Side-chain swaps in a nanobody against a bacterial YcfA family protein

The surface that the nanobody covers lies mostly in the N-terminal part of its target, a bacterial YcfA family protein, and takes in one face of a helix, the neighbouring strands and the loops that join them. Every structure and binding effect described here comes from computation, and none has been measured.

Target sequence: MQRDKSKVEKGLLTKGFRVNENDHHYFIYYTQECKKTTVKTKTSHTKKMKTISDHLLSQMAKQCRLTKSDFLDLIDCPLTQDKYEQILKDRDILK

Starting nanobody: QVQLVESGGGLVQAGASLRLSCAASGSTLLSSPSQVGWYRQAPGKQRELVAAINVATGNTNYADSVKGRFTISRDRAKNMVYLQMNSLKPEDTAVYYCNFFYFDNDELKQSWGQGTQVTVSS

A model of the two together, with the target as the first chain:
Amino acid sequence: MQRDKSKVEKGLLTKGFRVNENDHHYFIYYTQECKKTTVKTKTSHTKKMKTISDHLLSQMAKQCRLTKSDFLDLIDCPLTQDKYEQILKDRDILK
Amino acid sequence: QVQLVESGGGLVQAGASLRLSCAASGSTLLSSPSQVGWYRQAPGKQRELVAAINVATGNTNYADSVKGRFTISRDRAKNMVYLQMNSLKPEDTAVYYCNFFYFDNDELKQSWGQGTQVTVSS
Repeated sequence: MQRDKSKVEKGLLTKGFRVNENDHHYFIYYTQECKKTTVKTKTSHTKKMKTISDHLLSQMAKQCRLTKSDFLDLIDCPLTQDKYEQILKDRDILK
Repeated sequence: QVQLVESGGGLVQAGASLRLSCAASGSTLLSSPSQVGWYRQAPGKQRELVAAINVATGNTNYADSVKGRFTISRDRAKNMVYLQMNSLKPEDTAVYYCNFFYFDNDELKQSWGQGTQVTVSS
């Protein structure tokens, strides 16, 4: 199961991730209080690649501290930022 | 291709209000999935995110230090994004920057304005 790269990037931005100002392909999660966290993932810098493979989606999910299913729900809308942030707190990734 | 121009900064006394404006030029900014943020940087400190709006969903986020005092908003017709700053405190003194994330032909891009100074005296 693969996804459009731009759709994944748009989903991350919608859910509180920000592009790193020093590297346009790193997405860093910021809390609802706008605090930078250590949670980050990245997309390929290759402009010709327009999809993200199933393997790379699994790697991104792990970096976001999610199952692949939850990661796809984060991207595709059902997993809200509030619920995502609670998952991170429950796992002691956030204070 | 996207250019941002901030305005509305100045020197004010504590308790006053200011409204910052960010004028965006470009055909794709406020009608596509994008995110607008206001950042600030005080001398000797790291730049911090103050407020953000997801243009597609309307969701907003605020730093704890500004909640209840600052409001981010947009005017799609004018390609404008605003930061209403009420009950200003000396600790709000900083250069304020507007920042857009946007997609241009499915390529993720980021733009910054040059910043506007806000100085709050006690």

Residues are numbered sequentially along each chain, without an antibody numbering scheme. Each round alters the best design so far and is compared with it.

Round 1 swaps Q to L at position 110, in the binder's CDR3, and the variant scores above the starting design. The glutamine only grazes target E21 and H24, whereas the leucine packs against H24. A nonpolar side chain probably makes a better partner for the face of the histidine ring than a polar amide does. L110 is carried forward.

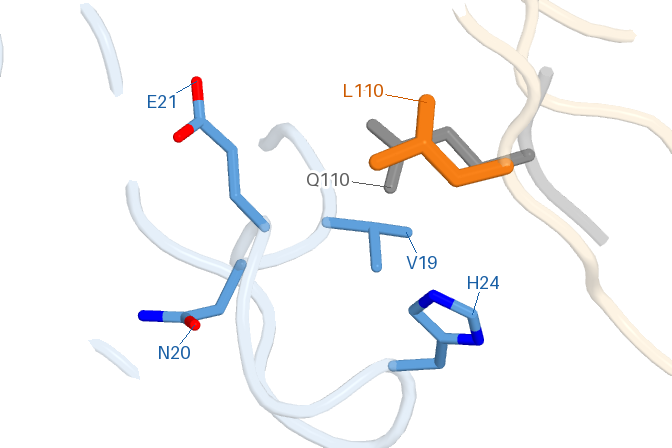
Q to L at position 110, with the old side chain in gray, the new one in orange, and target V19, N20, E21 and H24 in blue. Throughout, dashed lines are the polar contacts of just the one model drawn; some don't hold up in repeat predictions, and the text doesn't count them.

Round 2 makes two swaps in CDR1, P to F at position 33 and S to T at position 34, and the predicted effect is neutral. Position 33 gives up its packing against target K10, and the phenylalanine finds no lasting partner. The threonine brushes target L13, which binder L108 now also contacts. These small changes may offset one another, and neither swap is kept.

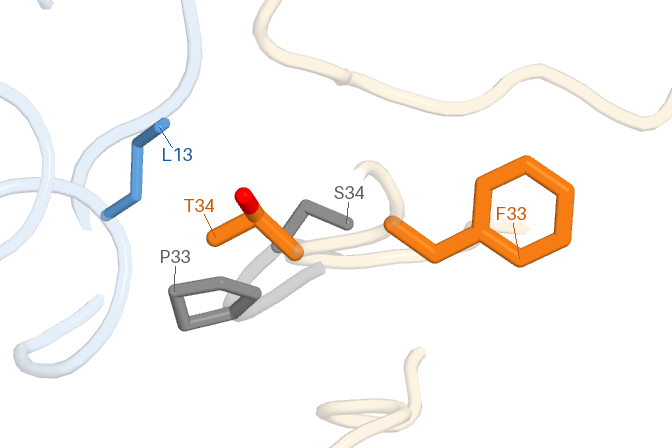
P to F at position 33 and S to T at position 34 near target L13, with the old binder laid onto the new pose.

Round 3 combines F to L at position 103 with E to L at position 107, both in CDR3, and scores far below the best design so far. Beforehand, F103 lies across S6, E9, K10 and L13 of the target helix, and E107 forms a salt bridge with target K47. Afterwards, the model cannot place the binder reliably. Losing the broad ring, the charge pair or both could be responsible, and the swaps are discarded.

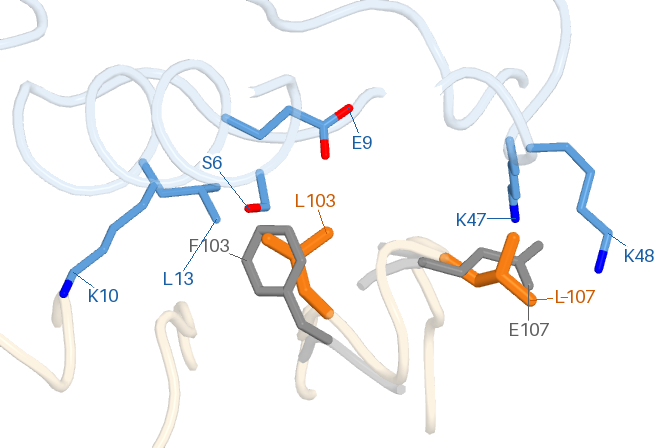
F to L at position 103 and E to L at position 107, with target S6, E9, K10, L13, K47 and K48.

In round 4, P to E at position 33 and F to I at position 103 give a design that is inferior by the score. The glutamate only skims target K10 and T14, forming no salt bridge with the lysine that the proline rested against. The isoleucine retains target E9, K10 and L13 but misses S6. Thinner coverage of the helix is a plausible cause, though either swap could carry the cost. Both are dropped.

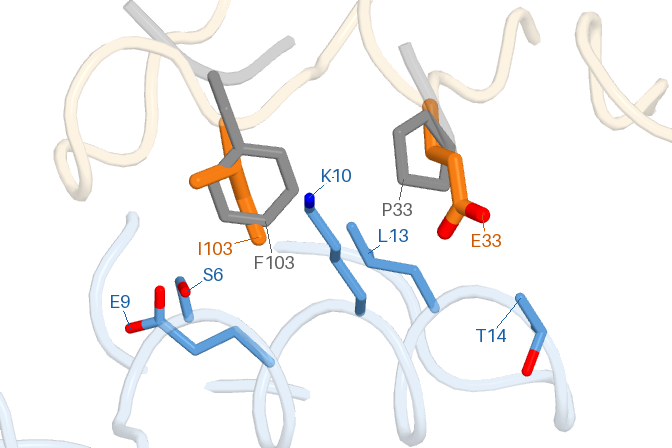
F to I at position 103 and P to E at position 33, with target S6, E9, K10, L13 and T14.

Round 5 changes N to I at position 54, in CDR2, and the predicted effect is negative. The asparagine lightly touches target L13 and T14, while the isoleucine packs against T14, and binder N61 gains contact with target C34. These added contacts do not explain the decline. The swap is set aside.

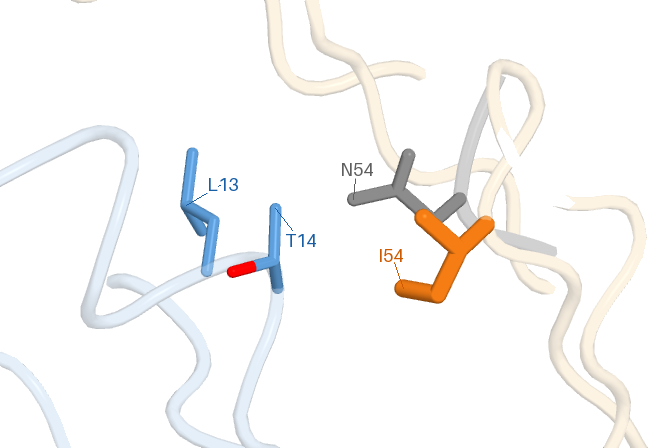
N to I at position 54, beside target L13 and T14.

Round 6, L to I at position 108 in CDR3, scores about level with the best design so far. Both isomers sit against target V19 and F27. The isoleucine also reaches target E9, but binder F103 loses target S6, so the gain and loss may cancel. The design keeps its leucine.

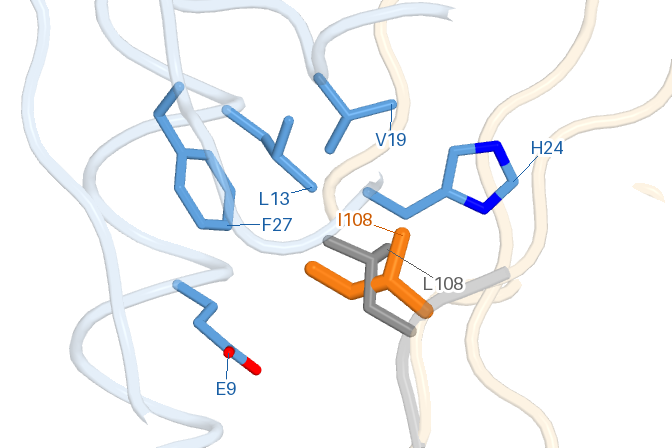
L to I at position 108, among target E9, L13, V19, H24 and F27.

Round 7 pairs N to I at position 54 with F to L at position 101, in CDR3, and the result is more likely to bind, by the model. I54 again meets target T14. L101 keeps the phenylalanine's contacts with target L13 and V19 but leaves R18. Elsewhere, binder Q35 gains a hydrogen bond to the backbone of target F17, binder L108 reaches target L13, and binder P33 parts from target K10.

Because the position 54 swap alone is unfavorable, the improvement points to L101, at least alongside I54. The smaller side chain may let its neighbours settle closer to the target. Both swaps are carried forward.

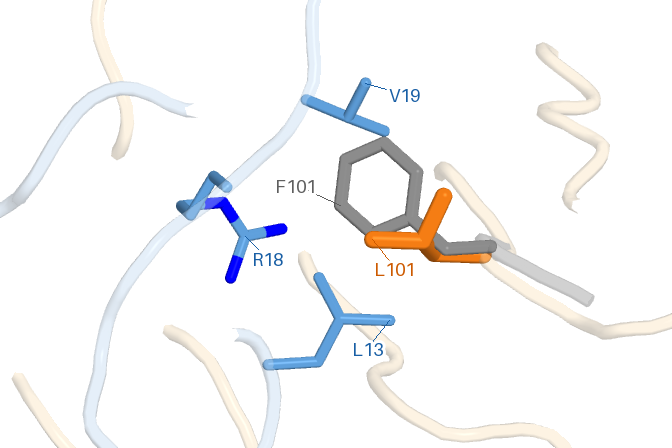
F to L at position 101, with target L13, R18 and V19.

Round 8 introduces N to S at position 99 and D to E at position 106, both in CDR3, with little change in the score. The serine preserves the asparagine's hydrogen bond to target R18. The glutamate loses the aspartate's contact with target S6, which suggests that this contact matters little. Neither swap is adopted.

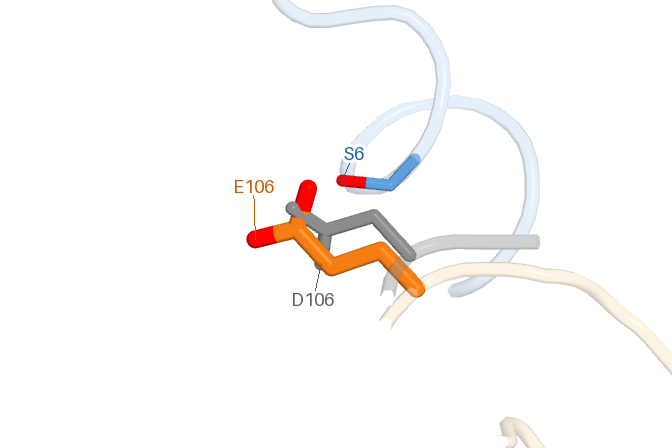
D to E at position 106, near target S6.

With K to E at position 109 in CDR3, round 9 scores below the best design so far. The lysine has no stable partner on the target, and the glutamate only grazes target H24, while the backbone of binder L108 gains a hydrogen bond to that histidine. The contacts offer no clear cause, although a new negative charge in the vicinity of target E21 could be unfavorable. K109 stays.

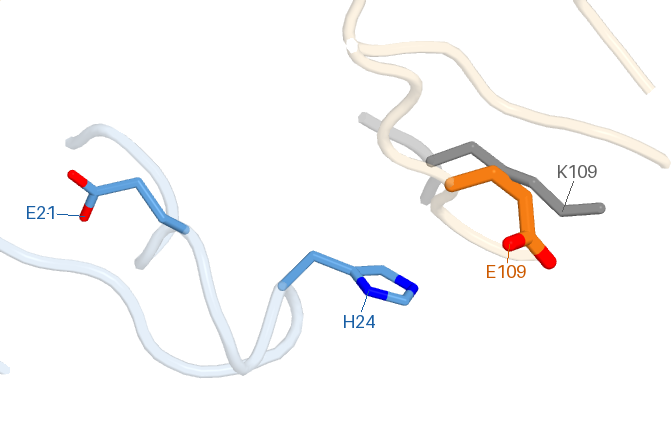
K to E at position 109, with target E21 and H24.

Round 10 swaps E to W at position 107 and K to R at position 109, and the predicted effect is negligible. The tryptophan replaces the salt bridge to target K47 with packing against T46 and K47. The arginine, like the lysine, holds no lasting contact. A ring laid along the target lysine can apparently stand in for the charge pair, but neither swap is retained.

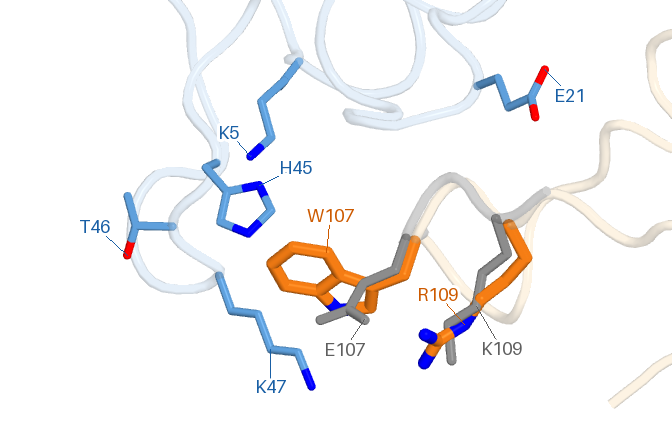
E to W at position 107 and K to R at position 109, with target K5, E21, H45, T46 and K47.

Round 11 joins F to D at position 103 with L to W at position 110, and the variant is far less likely to bind, by the model. In the parent design, F103 covers target E9, K10 and L13, and L110 rests against target E21. The variant has no dependable bound arrangement. Aspartate would put a negative charge near target E9 and nonpolar L13, and tryptophan may be too bulky, but the two effects cannot be separated. Both swaps are rejected.

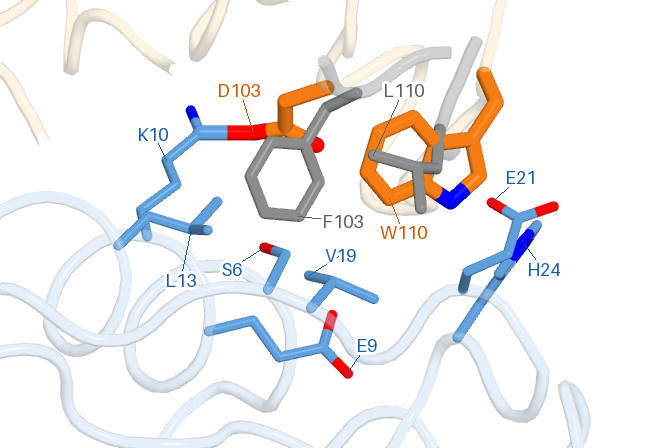
F to D at position 103 and L to W at position 110, with target S6, E9, K10, L13, V19, E21 and H24.

Round 12 repeats L to I at position 108, which this time is superior by the score. The leucine contacts target L13, V19 and F27. The isoleucine keeps V19 and F27, trades L13 for E9 and H24, and makes a hydrogen bond from its backbone to H24. Since the neutral result of round 6, the binder has acquired I54 and L101, so the value of this β-branched side chain seems to depend on how the rest of the interface sits. I108 is carried forward.

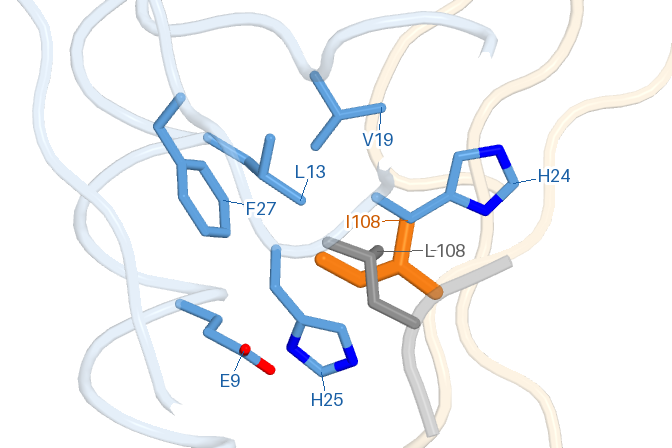
L to I at position 108, with target E9, L13, V19, H24, H25 and F27.

Round 13 makes I to L at position 54 and L to K at position 110, and the predicted effect is strongly negative. Position 54 exchanges packing against target T14 for glancing contacts with L13, T14, G16 and Q81, although binder A56 now meets T14. The lysine keeps target V19 but loses H24. In the binder's framework, R47 loses its salt bridge to target E21, and W112 loses its packing against the same residue. The lysine may disturb this cluster, though position 54 could share the cost. Neither swap is kept.

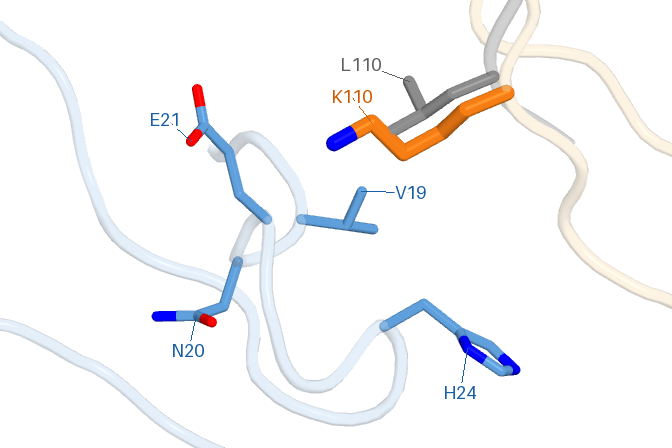
L to K at position 110, with target V19, N20, E21 and H24.

In round 14, F to R at position 103 together with L to Y at position 110 is far inferior by the score. The swaps remove the ring lying on target E9, K10 and L13 and the leucine against target V19 and H24, and the model no longer settles on a trustworthy complex. Arginine may be poorly suited beside target K10 and L13, or tyrosine may crowd its site. Both are discarded.

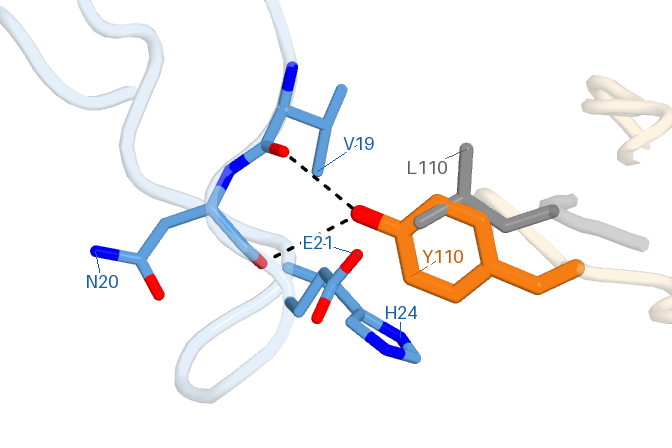
L to Y at position 110, with target V19, N20, E21 and H24.

Round 15, D to Y at position 106, leaves the score essentially unchanged. The tyrosine touches target S6 more lightly than the aspartate does, while binder S34 gains packing against target L13 and binder E107 against target K47. As in round 8, position 106 appears tolerant, and D106 remains.

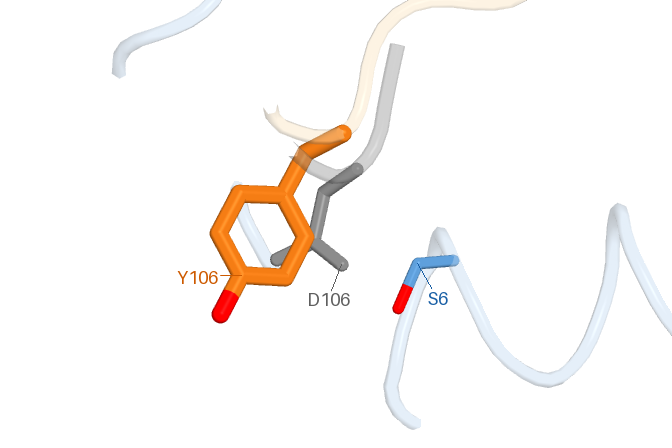
D to Y at position 106, near target S6.

Round 16 swaps L to R at position 110 and scores below the best design so far. The arginine packs against target V19 and E21 and forms hydrogen bonds to the backbone of V19, N20 and E21, but it gives up the leucine's contact with H24. Binder S34 also gains target L13. The new hydrogen bonds may not repay the lost packing and the cost of stripping water from a charged group. L110 is retained.

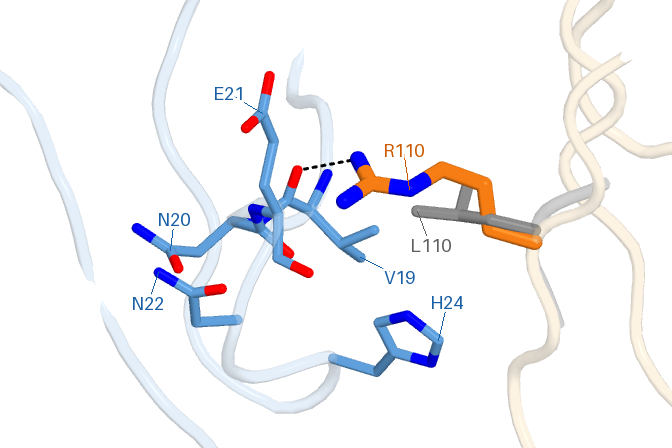
L to R at position 110, with target V19, N20, E21, N22 and H24.

Round 17 changes L to F at position 101, restoring the original residue, and the design becomes less likely to bind, by the model. Here the leucine rests on target L13, whereas the ring lies against R18 and V19. Binder P33 regains target K10, but binder Q35 loses its packing against target R18, and binder I108 loses both its packing and its hydrogen bond with target H24. This supports the inference from round 7 that the larger ring displaces its neighbours. L101 stays.

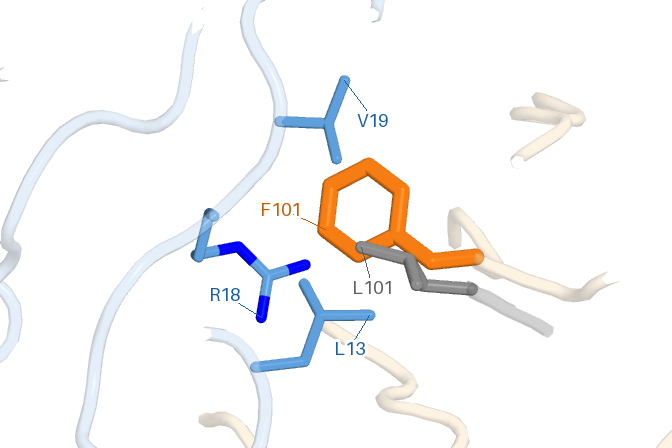
L to F at position 101, with target L13, R18 and V19.

Round 18 combines P to V at position 33 with S to M at position 34, and the predicted effect is positive. Neither residue at position 33 engages the target consistently. The serine only brushes target L13, while the methionine packs against target K10. Binder F103 loses target E9, and binder D106 loses target S6. Methionine may suit the hydrocarbon stretch of the lysine, but removing the proline could also help by relaxing CDR1, so the credit belongs to the pair. Both are kept.

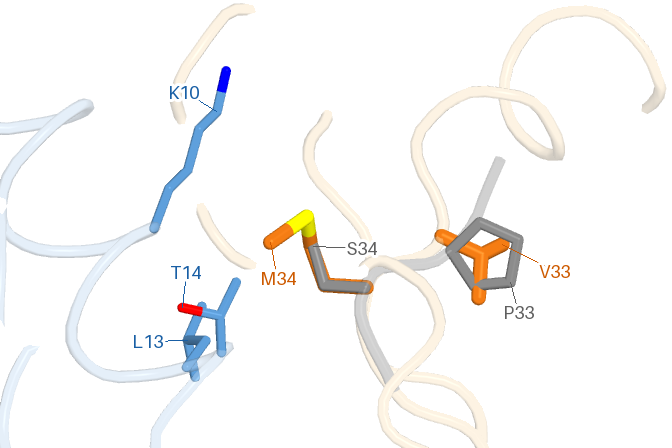
S to M at position 34 and P to V at position 33, with target K10, L13 and T14.

The design from round 18 is the best overall and scores far above the start. It carries V33, M34, I54, L101, I108 and L110, and its interface is predicted with confidence.

Final nanobody: QVQLVESGGGLVQAGASLRLSCAASGSTLLSSVMQVGWYRQAPGKQRELVAAIIVATGNTNYADSVKGRFTISRDRAKNMVYLQMNSLKPEDTAVYYCNFLYFDNDEIKLSWGQGTQVTVSS

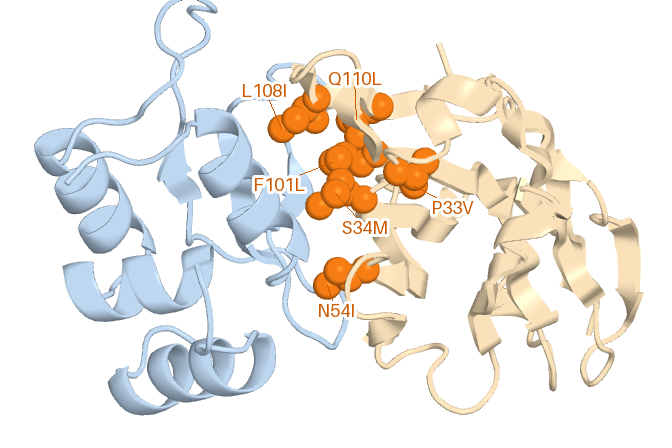
The whole final complex, with the target in pale blue, the binder in pale orange and the side chains that differ from the start as orange spheres.

Against this target, the predictions favor a nonpolar CDR3 surface with closely matched side-chain sizes. They support phenylalanine at binder position 103 over target K10 and L13, leucine at 101 against L13 and V19, and leucine at 110 against V19 and H24. Isoleucine at 108, spanning target E9, V19, H24 and F27, is preferred once I54 and L101 are present. In CDR1, methionine at 34 against target K10 is favored together with valine at 33. Binder I54 covers target T14 but shows no benefit on its own.

The modelled interface also includes residues that no round alters, so their individual worth is untested. Binder Q35 forms hydrogen bonds with target R18 and the backbone of L13 and F17. Binder R47 and K67 make salt bridges with target E21 and E33, respectively, and binder W112 and D64 pack against those same glutamates. Binder L49 lies on target R18, Y30 and C34, while binder N61 and Y62 engage target Q32. Binder positions 99, 106 and 107 appear to allow some variation.

The predictions disfavor phenylalanine at 101 in the presence of I54, glutamate at 109 and arginine at 110. Every variant that replaces F103, or places lysine or an aromatic residue at 110, also scores lower, although each carries a second swap. Overall, they favor keeping the ring on the target helix and compact aliphatic side chains around target V19, even where a larger or charged residue would add contacts.